# Reshaping a nanobody against a nuclear transport factor 2 family protein

The target is a nuclear transport factor 2 family protein from Acidobacteriota.

Target sequence: MIRWPALAACVVLSAAPPAAVPPEAVVQKQVEAYNAHDLNAFAACYAPDIEFRTMAGAVNPEKGLAALKKGYGELFKAYPTLRVKILKRITQGAFVIDQEQAEGMGPKPITVTAIYEVSEGKIVRVWFIEG

Starting nanobody (numbered sequentially, like the target): QVQLVESGGGLVQSGDSLRLSCTASGRNFGIIRMGWYRQAPGKRRELVADITLDGTANYADSVKGRFTISRDNTKDTVYLQMNSLKPEDTAVYYCNADDALISRSYWGKGTQVTVSS

Predicted starting complex, target first:
Amino acid sequence: MIRWPALAACVVLSAAPPAAVPPEAVVQKQVEAYNAHDLNAFAACYAPDIEFRTMAGAVNPEKGLAALKKGYGELFKAYPTLRVKILKRITQGAFVIDQEQAEGMGPKPITVTAIYEVSEGKIVRVWFIEG
Amino acid sequence: QVQLVESGGGLVQSGDSLRLSCTASGRNFGIIRMGWYRQAPGKRRELVADITLDGTANYADSVKGRFTISRDNTKDTVYLQMNSLKPEDTAVYYCNADDALISRSYWGKGTQVTVSS
């Protein structure tokens, strides 16, 4: 006859760590903020030391949230009807790759591809492919 | 791709004027800010002036009142009118453009401005 004392610790719930925010959810939130032209909500999706990079690997000299808010603030002001639509999305690990269609800047839509790297619930790096 | 081509540099005397121009070619939508930086030998590159798409201009203190930046959006061209030139204005002047759509900066190859005493 096996006697098991009542184990008061049989509910082993270490407080579950908060579920990690999926990289796709972070990038989708920034798309929604972009289309709302909500500069503060947009910037909140990015790490303080955000870097934009060329495909050759060079880092754009303007880094960080202040530069991001300046550039996108001016973009939204210049193009008040600017919107992006995500045509295709690929997720892999920390990366989200969006083929974006931008409308509201000229007579025809512009297609660019963005590669987002997400770390700790924030976008830390972005690469763009034109074409 | 965006390419920047500068022109208008040269050798002038102190007190003279010059006008630089820079034309952007390729995809030009999203170019929110264009401007001029300069670099003298042995010095770091410094902002001279820039101008946004809506015409808001910003100047370095050392050139205020002497230089005027303007932009013709129908030609995708930025101009720098440089009046009352001084020998300390001698530098290579680089056109710069900020593409806010893809958060990228473009640079021209530079044009030499030399101001003799």
């Amino acid at each position: 006859m096996i006697r098991w004392p009542a184990l008061a610790a049989c509910v082993v719930l270490s407080a579950a760590p908060p579920a990690a925010v999926p990289p796709e959810a972070v990038v989708q939130k920034q798309v929604e903020a972009y289309n709302a032209h909500d500069l503060n909500a947009f910037a909140a999706c990015y790490a303080p030391d955000i870097e934009f990079r060329t495909m050759a690997g060079a880092v754009n000299p303007e880094k960080g949230l202040a530069a991001l808010k300046k550039g996108y603030g001016e973009l939204f002001k210049a193009y008040p009807t600017l919107r992006v639509k995500i045509l295709k999305r690929i997720t892999q690990g920390a990366f989200v790759i969006d083929q974006e269609q931008a409308e509201g800047m000229g007579p025809k839509p512009i297609t660019v591809t963005a590669i987002y790297e997400v770390s700790e619930g924030k976008i830390v790096r972005v690469w763009f492919i034109e074409g | 791709q965006v390419q920047l081509v500068e022109s208008g540099g040269g050798l002038v005397q102190s007190g003279d004027s010059l006008r630089l121009s820079c034309t952007a070619s390729g995809r030009n939508f999203g170019i929110i800010r264009m401007g001029w930086y300069r670099q003298a030998p042995g010095k770091r590159r410094e902002l001279v002036a820039d101008i946004t798409l809506d015409g808001t201009a910003n100047y370095a203190d050392s050139v205020k009142g002497r230089f005027t930046i303007s932009r013709d959006n129908t030609k995708d061209t930025v101009y720098l009118q440089m009046n009352s030139l001084k020998p300390e204005d001698t530098a290579v002047y680089y056109c710069n453009a900020d593409d806010a759509l893809i958060s990228r900066s473009y640079w021209g190859k530079g044009t030499q401005v030399t101001v003799s005493s």

Every structure and change in binding described here is a computed prediction, not a laboratory measurement.

## Facing the target's strands and helix

Q: In round 1, is swapping the binder's Arg27 to Tyr likely to make it stickier toward the target?

A: No, it is predicted to be far less sticky. Arg27, in CDR1, rests against the target's Ile110 and forms a salt bridge with Glu130. Tyrosine cannot supply that positive charge, which may explain the loss, though the variant has no reliable pose to inspect. The starting design remains the reference, the best design so far and the base for each new swap.

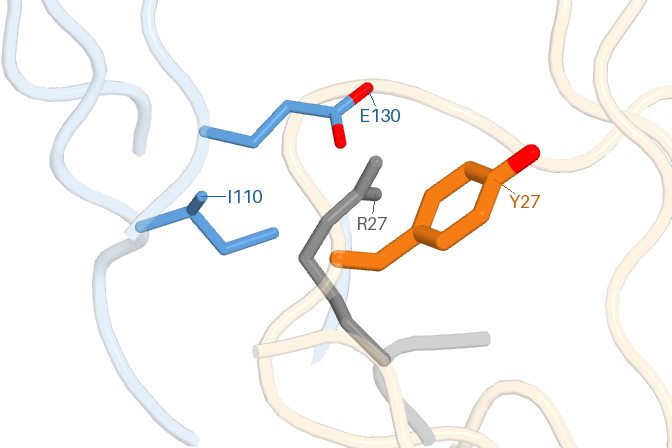
Arg27 to Tyr beside the target's Ile110 and Glu130, with the old side chain in gray, the new one in orange and target residues in blue. Only one of the repeated predictions is pictured each time, with dashes for its possible hydrogen bonds; the text counts only contacts that most of the models share.

Q: Would round 2's swap, Ile102 to Phe in CDR3, be expected to improve our hit?

A: No, it is a predicted setback. Ile102 lies on the target's strands, against Val112, Phe128 and Glu130. Phenylalanine is also hydrophobic, but its broad, rigid ring may not fit where a branched chain does. The variant's placement is uncertain, so this is only an inference. Ile102 stays.

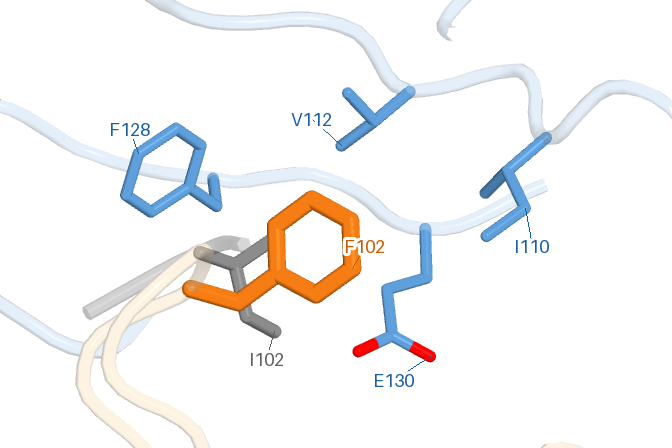
Ile102 to Phe, with the target's Ile110, Val112, Phe128 and Glu130.

Q: Does Ala100 to Phe, in round 3, strengthen the binder's modelled hold on the target?

A: No, predicted binding gets much weaker. This CDR3 alanine sits against Gly71 and Leu75 on a target helix. Where a mere methyl group already reaches the helix, there is probably little room for a ring. No trustworthy complex emerges, and the swap is dropped.

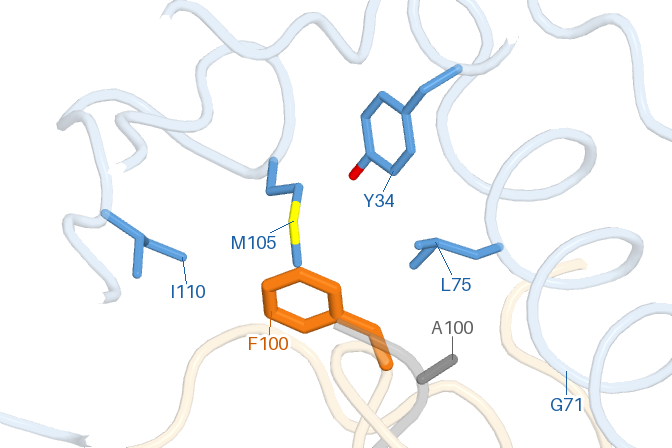
Ala100 to Phe, with target residues including Gly71, Leu75 and Met105.

Q: In round 4, does Thr52 to Arg in CDR2 cost us any predicted binding?

A: Yes, binding is lost in the model. The binder's Thr52 only grazes the target's Glu74. Arginine might seem a natural partner for that acid, but the binder's Arg33 already pairs with it, and the target's Lys70 is nearby. Extra bulk and positive charge may be unwelcome, although the pose is too uncertain to tell. Thr52 stays.

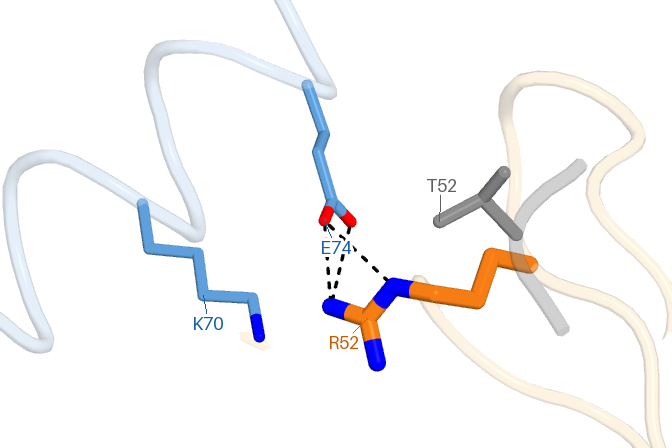
Thr52 to Arg near the target's Lys70 and Glu74.

## The aromatic patch and the helix face

Q: Is predicted binding preserved in round 5, with Ser103 to Gln in CDR3?

A: It is preserved and improved, according to the model. Ser103 touches the target's Phe52, hydrogen-bonds to Tyr72 and makes a backbone hydrogen bond to Asn60. Glutamine keeps the Phe52 and Asn60 contacts and lies against Tyr72 instead of bonding to it.

The longer side chain probably fills this aromatic patch better, enough to outweigh both the lost hydrogen bond and the binder's Leu101 slipping off the target's Ile110. This variant becomes the reference.

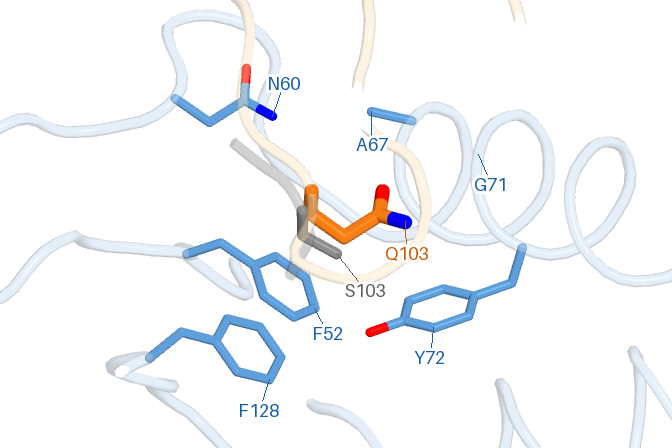
Ser103 to Gln among target residues including Phe52, Asn60 and Tyr72.

Q: Does round 6's Ile32 to Val, in CDR1, leave the computed affinity intact?

A: Predicted affinity actually increases. In the reference, Ile32 contacts only Glu74 on the target helix, whereas valine meets both Glu74 and Leu75. Valine keeps the branched shape with one carbon fewer, which may let the loop settle more snugly. The binder's Arg104 loses its contact with the target's Thr54, but the balance is favorable and Val32 is carried forward.

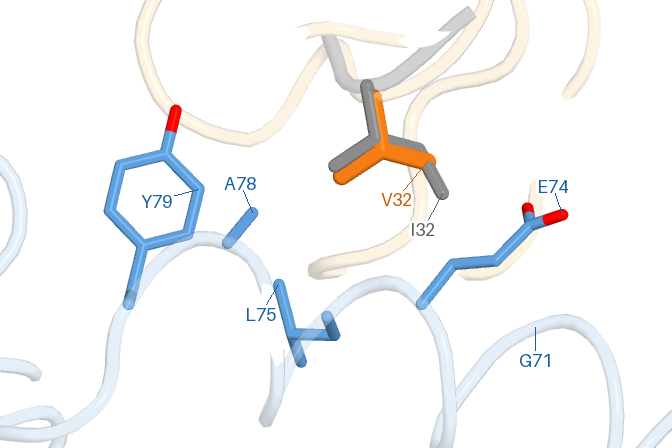
Ile32 to Val, with target residues including Glu74, Leu75 and Ala78.

Q: Round 7 combines Asp98 to Phe, Ala100 to Gly and Tyr106 to Asn, all in CDR3. Is the binder likely to be stickier?

A: Yes, it is predicted to be stickier. Asp98 has no lasting target contact, while Phe98 lies against Glu62 and Gly71. A helical glycine leaves an open surface that can suit a flat ring. Ala100 presses on the target's Leu75, but Gly100 only brushes Leu75 and Tyr72. Asn106 gives up the hydrogen bond that Tyr106 makes to the target's Glu130.

Elsewhere in the binder, Arg104 gains a salt bridge to Glu130, Ser105 hydrogen-bonds to Glu62, and Leu101 regains Ile110. The loop appears to reseat as a whole, so no single swap can take the credit. All three enter the reference.

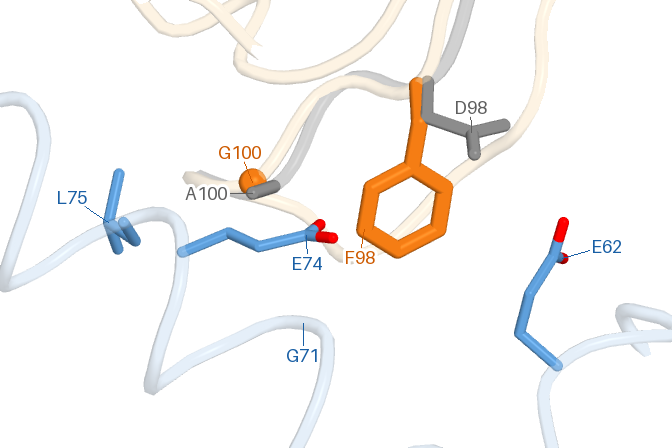
Ala100 to Gly and Asp98 to Phe, with the target's Glu62, Gly71, Glu74 and Leu75.

Q: Would round 8's variant, with Leu53 to Phe, Gly100 to Asp and Ile102 to Glu, be expected to improve on the reference?

A: No, it is a large predicted setback. In CDR2, Leu53 contacts the target's Ala78 and Tyr79, but Phe53 finds no steady partner. Asp100 touches Leu75 and brings a negative charge close to the target's Glu74. Glu102 keeps isoleucine's contact with Phe128 but loses the one with Glu130.

The binder's Arg27 also loses its salt bridge, and Phe98 leaves Glu62 and Gly71. New contacts from Val32 and Arg104 do not compensate. Adding acids to an already acidic site is a plausible cause, but the swaps cannot be judged separately. None is kept.

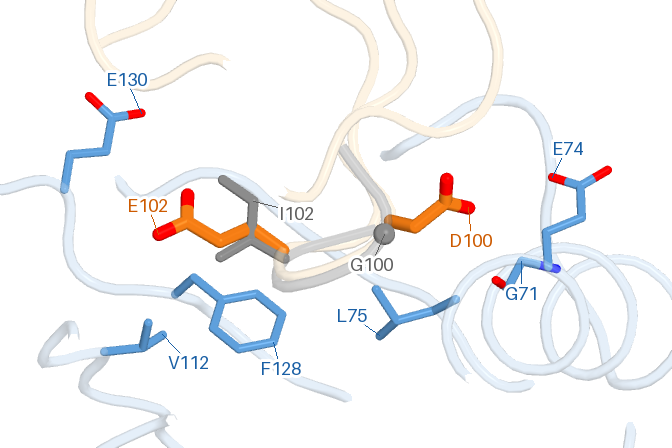
Ile102 to Glu and Gly100 to Asp, with target residues including Glu74, Leu75, Phe128 and Glu130.

Q: In round 9, does Gly100 to Phe strengthen the modelled hold on the target?

A: No, predicted binding gets much weaker. Where glycine hardly touches the helix, the ring contacts the target's Gly71, Glu74 and Leu75. However, the binder's Phe98 loses Gly71 and its Arg27 loses Ile110. As round 3 suggests, bulk here probably pushes the loop out of place, so added contact at one residue can harm the whole. Gly100 stays.

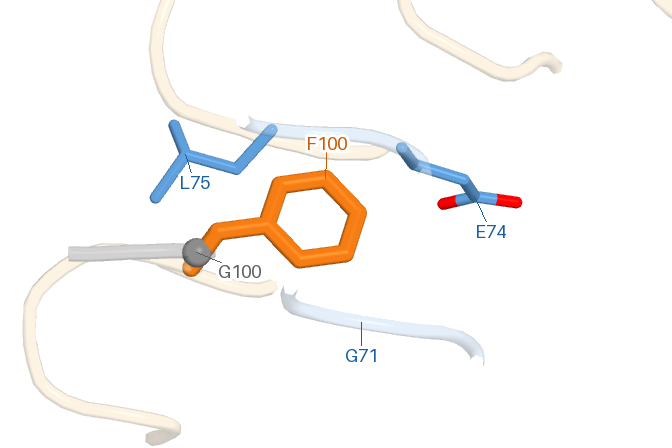
Gly100 to Phe against the target's Gly71, Glu74 and Leu75.

## The helix and its neighboring loops

Q: Does Leu53 to Tyr, in round 10, cost us any predicted binding?

A: There is no real cost, and binding holds in the model. Leucine touches the target's Ala78 and Tyr79 at the end of the helix, while tyrosine keeps only Ala78. The position seems able to take a ring without profiting from it. With nothing gained, the reference keeps Leu53.

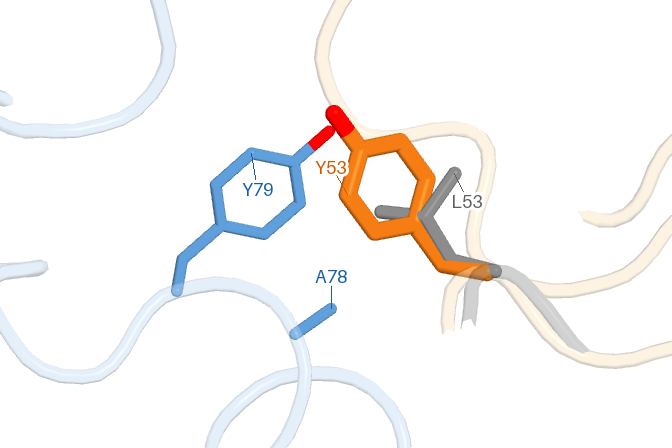
Leu53 to Tyr beside the target's Ala78 and Tyr79.

Q: Is predicted binding preserved with round 11's Gly100 to Ser?

A: No, the model has it reduced. Serine makes firmer contact with the target's Leu75 than glycine does, but the binder's Phe98 comes off Glu62 and Gly71, and its Leu53 comes off Ala78. Val32 picks up Ala78 and Arg104 picks up Thr54, without making up the difference. Even a small side chain appears to disturb the seating of this loop, and the swap is dropped.

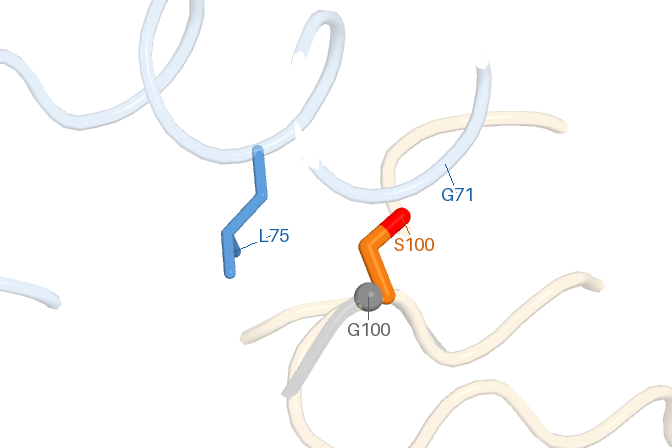
Gly100 to Ser, with the target's Gly71 and Leu75.

Q: Does Ser105 to Val, in round 12, leave the computed affinity intact?

A: Yes, predicted affinity is essentially intact. Valine lacks the hydroxyl that bonds this CDR3 serine to the target's Glu62, and it only skims Asn60. Meanwhile the binder's Arg33 gains a salt bridge to Glu62. One polar partner may be standing in for another. The reference is unchanged.

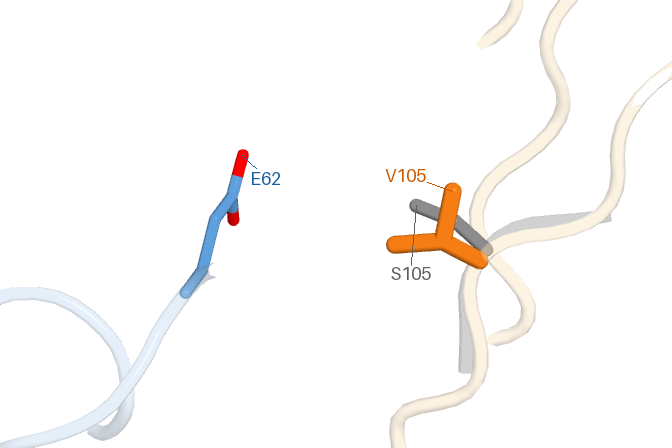
Ser105 to Val near the target's Glu62.

Q: In round 13, is Leu101 to Trp in CDR3 likely to make the binder stickier?

A: No, predicted binding is about unchanged. Leu101 meets the target's Met105 and Ile110. Tryptophan keeps both and reaches Val84, Ala102 and Val112, while the binder's Phe29 gains Ile110. This hydrophobic pocket appears to have room that neighboring position 100 lacks, but the contacts do not explain why filling it brings no gain. Leu101 stays.

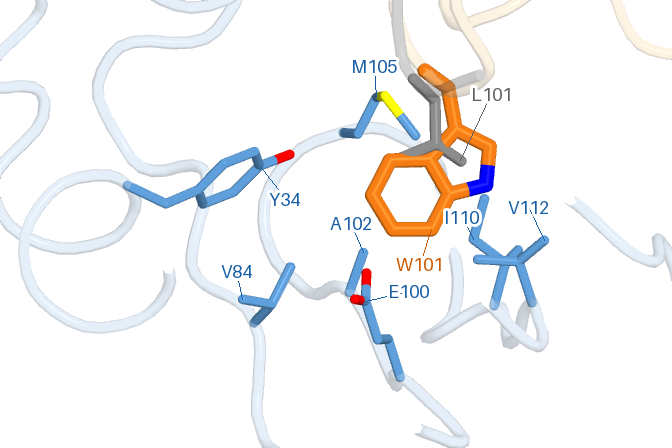
Leu101 to Trp among target residues including Val84, Ala102, Met105, Ile110 and Val112.

## CDR3 and the loops around it

Q: Would round 14's Arg104 to Asp be expected to improve our hit?

A: No, it is a predicted setback. The binder's Arg104 forms a salt bridge with the target's Glu130. Aspartate is shorter and oppositely charged, and makes only glancing contact with Thr54 and Asn60. The neighboring Ser105 also loses its hydrogen bond to the target's Glu62. Positive charge seems to suit this spot, and Arg104 is retained.

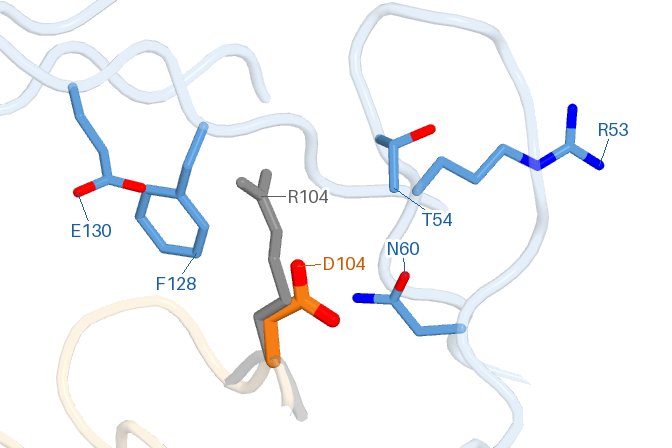
Arg104 to Asp, with target residues including Thr54, Asn60 and Glu130.

Q: Does Gly100 to Pro, in round 15, strengthen the modelled hold on the target?

A: No, predicted binding gets much weaker. Proline presses on the target's Gly71 and Leu75, where glycine leaves space, and the effects reach CDR1. The binder's Phe29 trades the target's Gly106 and Pro107 for Ile110, which Arg27 loses, while Ile102 gains Val112. Proline adds bulk and restricts the backbone, and either could upset a tightly fitted loop. Gly100 stays.

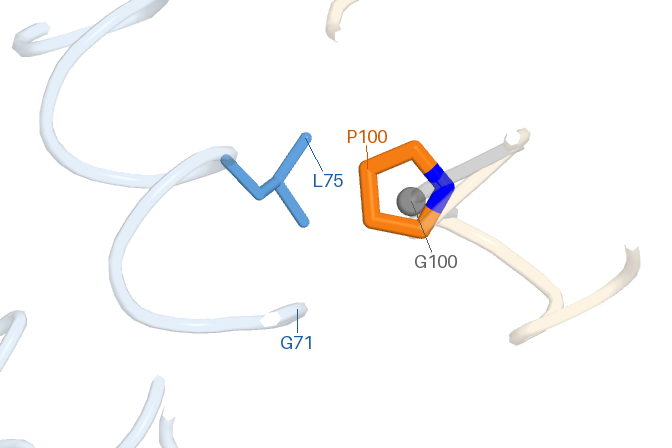
Gly100 to Pro against the target's Gly71 and Leu75.

Q: Round 16 brings Phe29 to Tyr, Asp54 to Thr and Gln103 to Arg. Do they cost us any predicted binding?

A: Yes, binding is lost in the model. In CDR1, Tyr29 keeps phenylalanine's contacts with the target's Met105, Gly106 and Pro107. In CDR2, Thr54 touches Lys77 and Ala78 but cannot form aspartate's salt bridge to Lys77. Arg103 keeps Phe52, Tyr72 and the backbone bond to Asn60, loses Gly71, and hydrogen-bonds to the backbone of Glu62.

The binder's Phe98 also loses Gly71, and Arg33 replaces Ser105 as a polar partner of Glu62. The missing Lys77 salt bridge or a shift in CDR3 could be responsible, but this round cannot separate them. None of the swaps is kept.

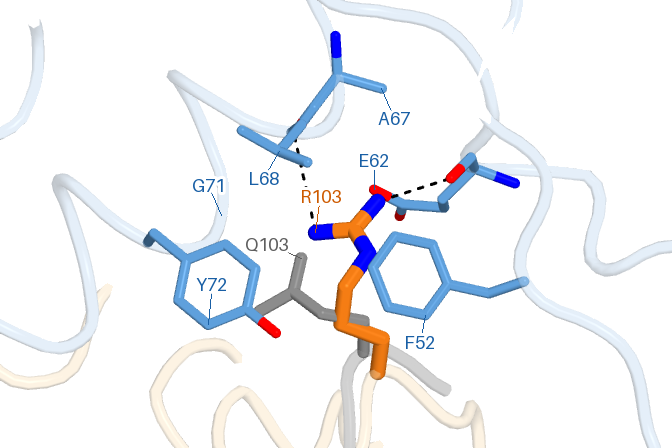
Gln103 to Arg, with target residues including Phe52, Glu62, Gly71 and Tyr72.

Q: Is predicted binding preserved with round 17's Ile31 to Phe in CDR1?

A: Yes, it is essentially preserved in the model. Ile31 only grazes the target's Tyr79, and the ring makes no lasting contact, so this side chain probably contributes little. Phe29, Arg27 and Ile102 in the binder shift as they do in round 15, which suggests those shifts alone do not explain proline's large penalty. The reference keeps Ile31.

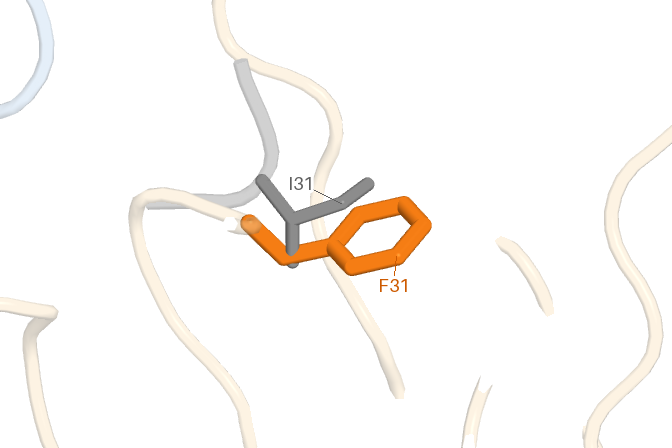
Ile31 to Phe, with no target residue close enough to be drawn.

Q: Do round 18's swaps, Gly100 to Leu, Leu101 to Met and Ser105 to Gly, leave the computed affinity intact?

A: No, predicted affinity drops sharply. In the reference, Gly100 skims the target's Tyr72 and Leu75, Leu101 meets Met105 and Ile110, and Ser105 bonds to Glu62. The variant cannot be placed reliably, so its new contacts are unknown. Leu100 is the likeliest culprit, since positions 101 and 105 each tolerate another swap, but that remains an inference. The reference stands.

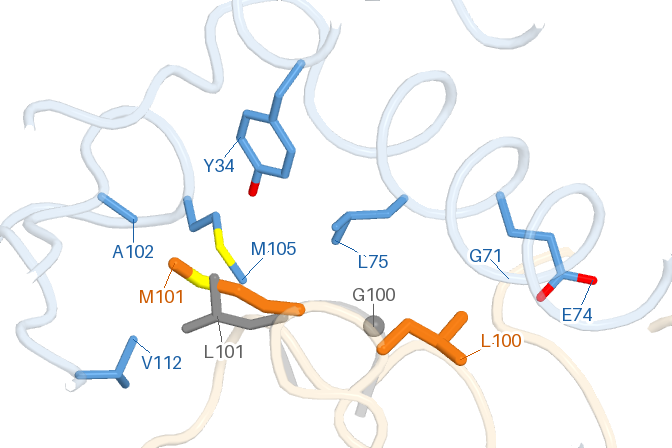
Leu101 to Met and Gly100 to Leu, with target residues including Gly71, Leu75, Met105 and Val112.

## What this target wants from a binder

The best design is the one from round 7, carrying Ile32 to Val, Asp98 to Phe, Ala100 to Gly, Ser103 to Gln and Tyr106 to Asn. It is predicted to bind far better than the starting nanobody, with a confidently modelled interface.

Final sequence: QVQLVESGGGLVQSGDSLRLSCTASGRNFGIVRMGWYRQAPGKRRELVADITLDGTANYADSVKGRFTISRDNTKDTVYLQMNSLKPEDTAVYYCNAFDGLIQRSNWGKGTQVTVSS

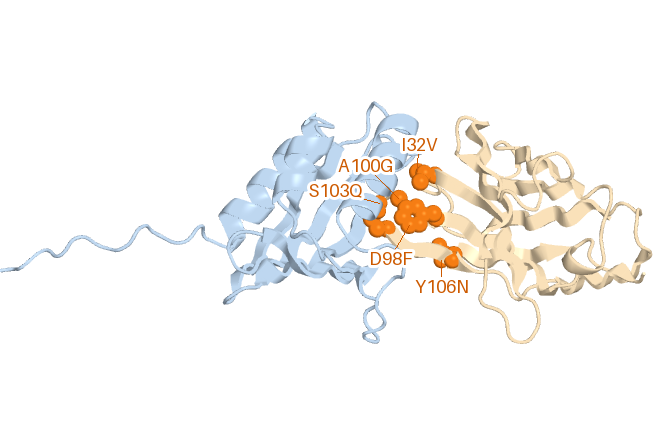
The whole final complex, with the target in pale blue, the binder in pale orange and side chains that differ from the start as orange spheres.

The predictions favor a closely fitted CDR3. That means glycine at binder position 100, facing the helix, and glutamine at 103, against the target's Phe52 and Tyr72. The binder's Phe98 covers Gly71, though its benefit is never tested alone. Position 101 suits a hydrophobic side chain, either leucine or tryptophan, while 102 does best with isoleucine against the strands. In CDR1, compact Val32 fits the helix, and Phe29 covers the target loop from Met105 to Pro107.

They also favor matched charges. The binder's Arg27 and Arg104 both pair with the target's Glu130, and replacing either lowers predicted binding. Arg33 pairs with the target's Glu74 and Asp54 with Lys77, though neither is swapped on its own. Binder positions 31, 53 and 105 tolerate the single swaps tried, without gain.

The predictions argue against replacing Gly100, putting phenylalanine at 102 or arginine at 52, and adding acids to CDR3 near the target's glutamates. They favor side chains that let the loops sit well together over those that simply touch more of the target.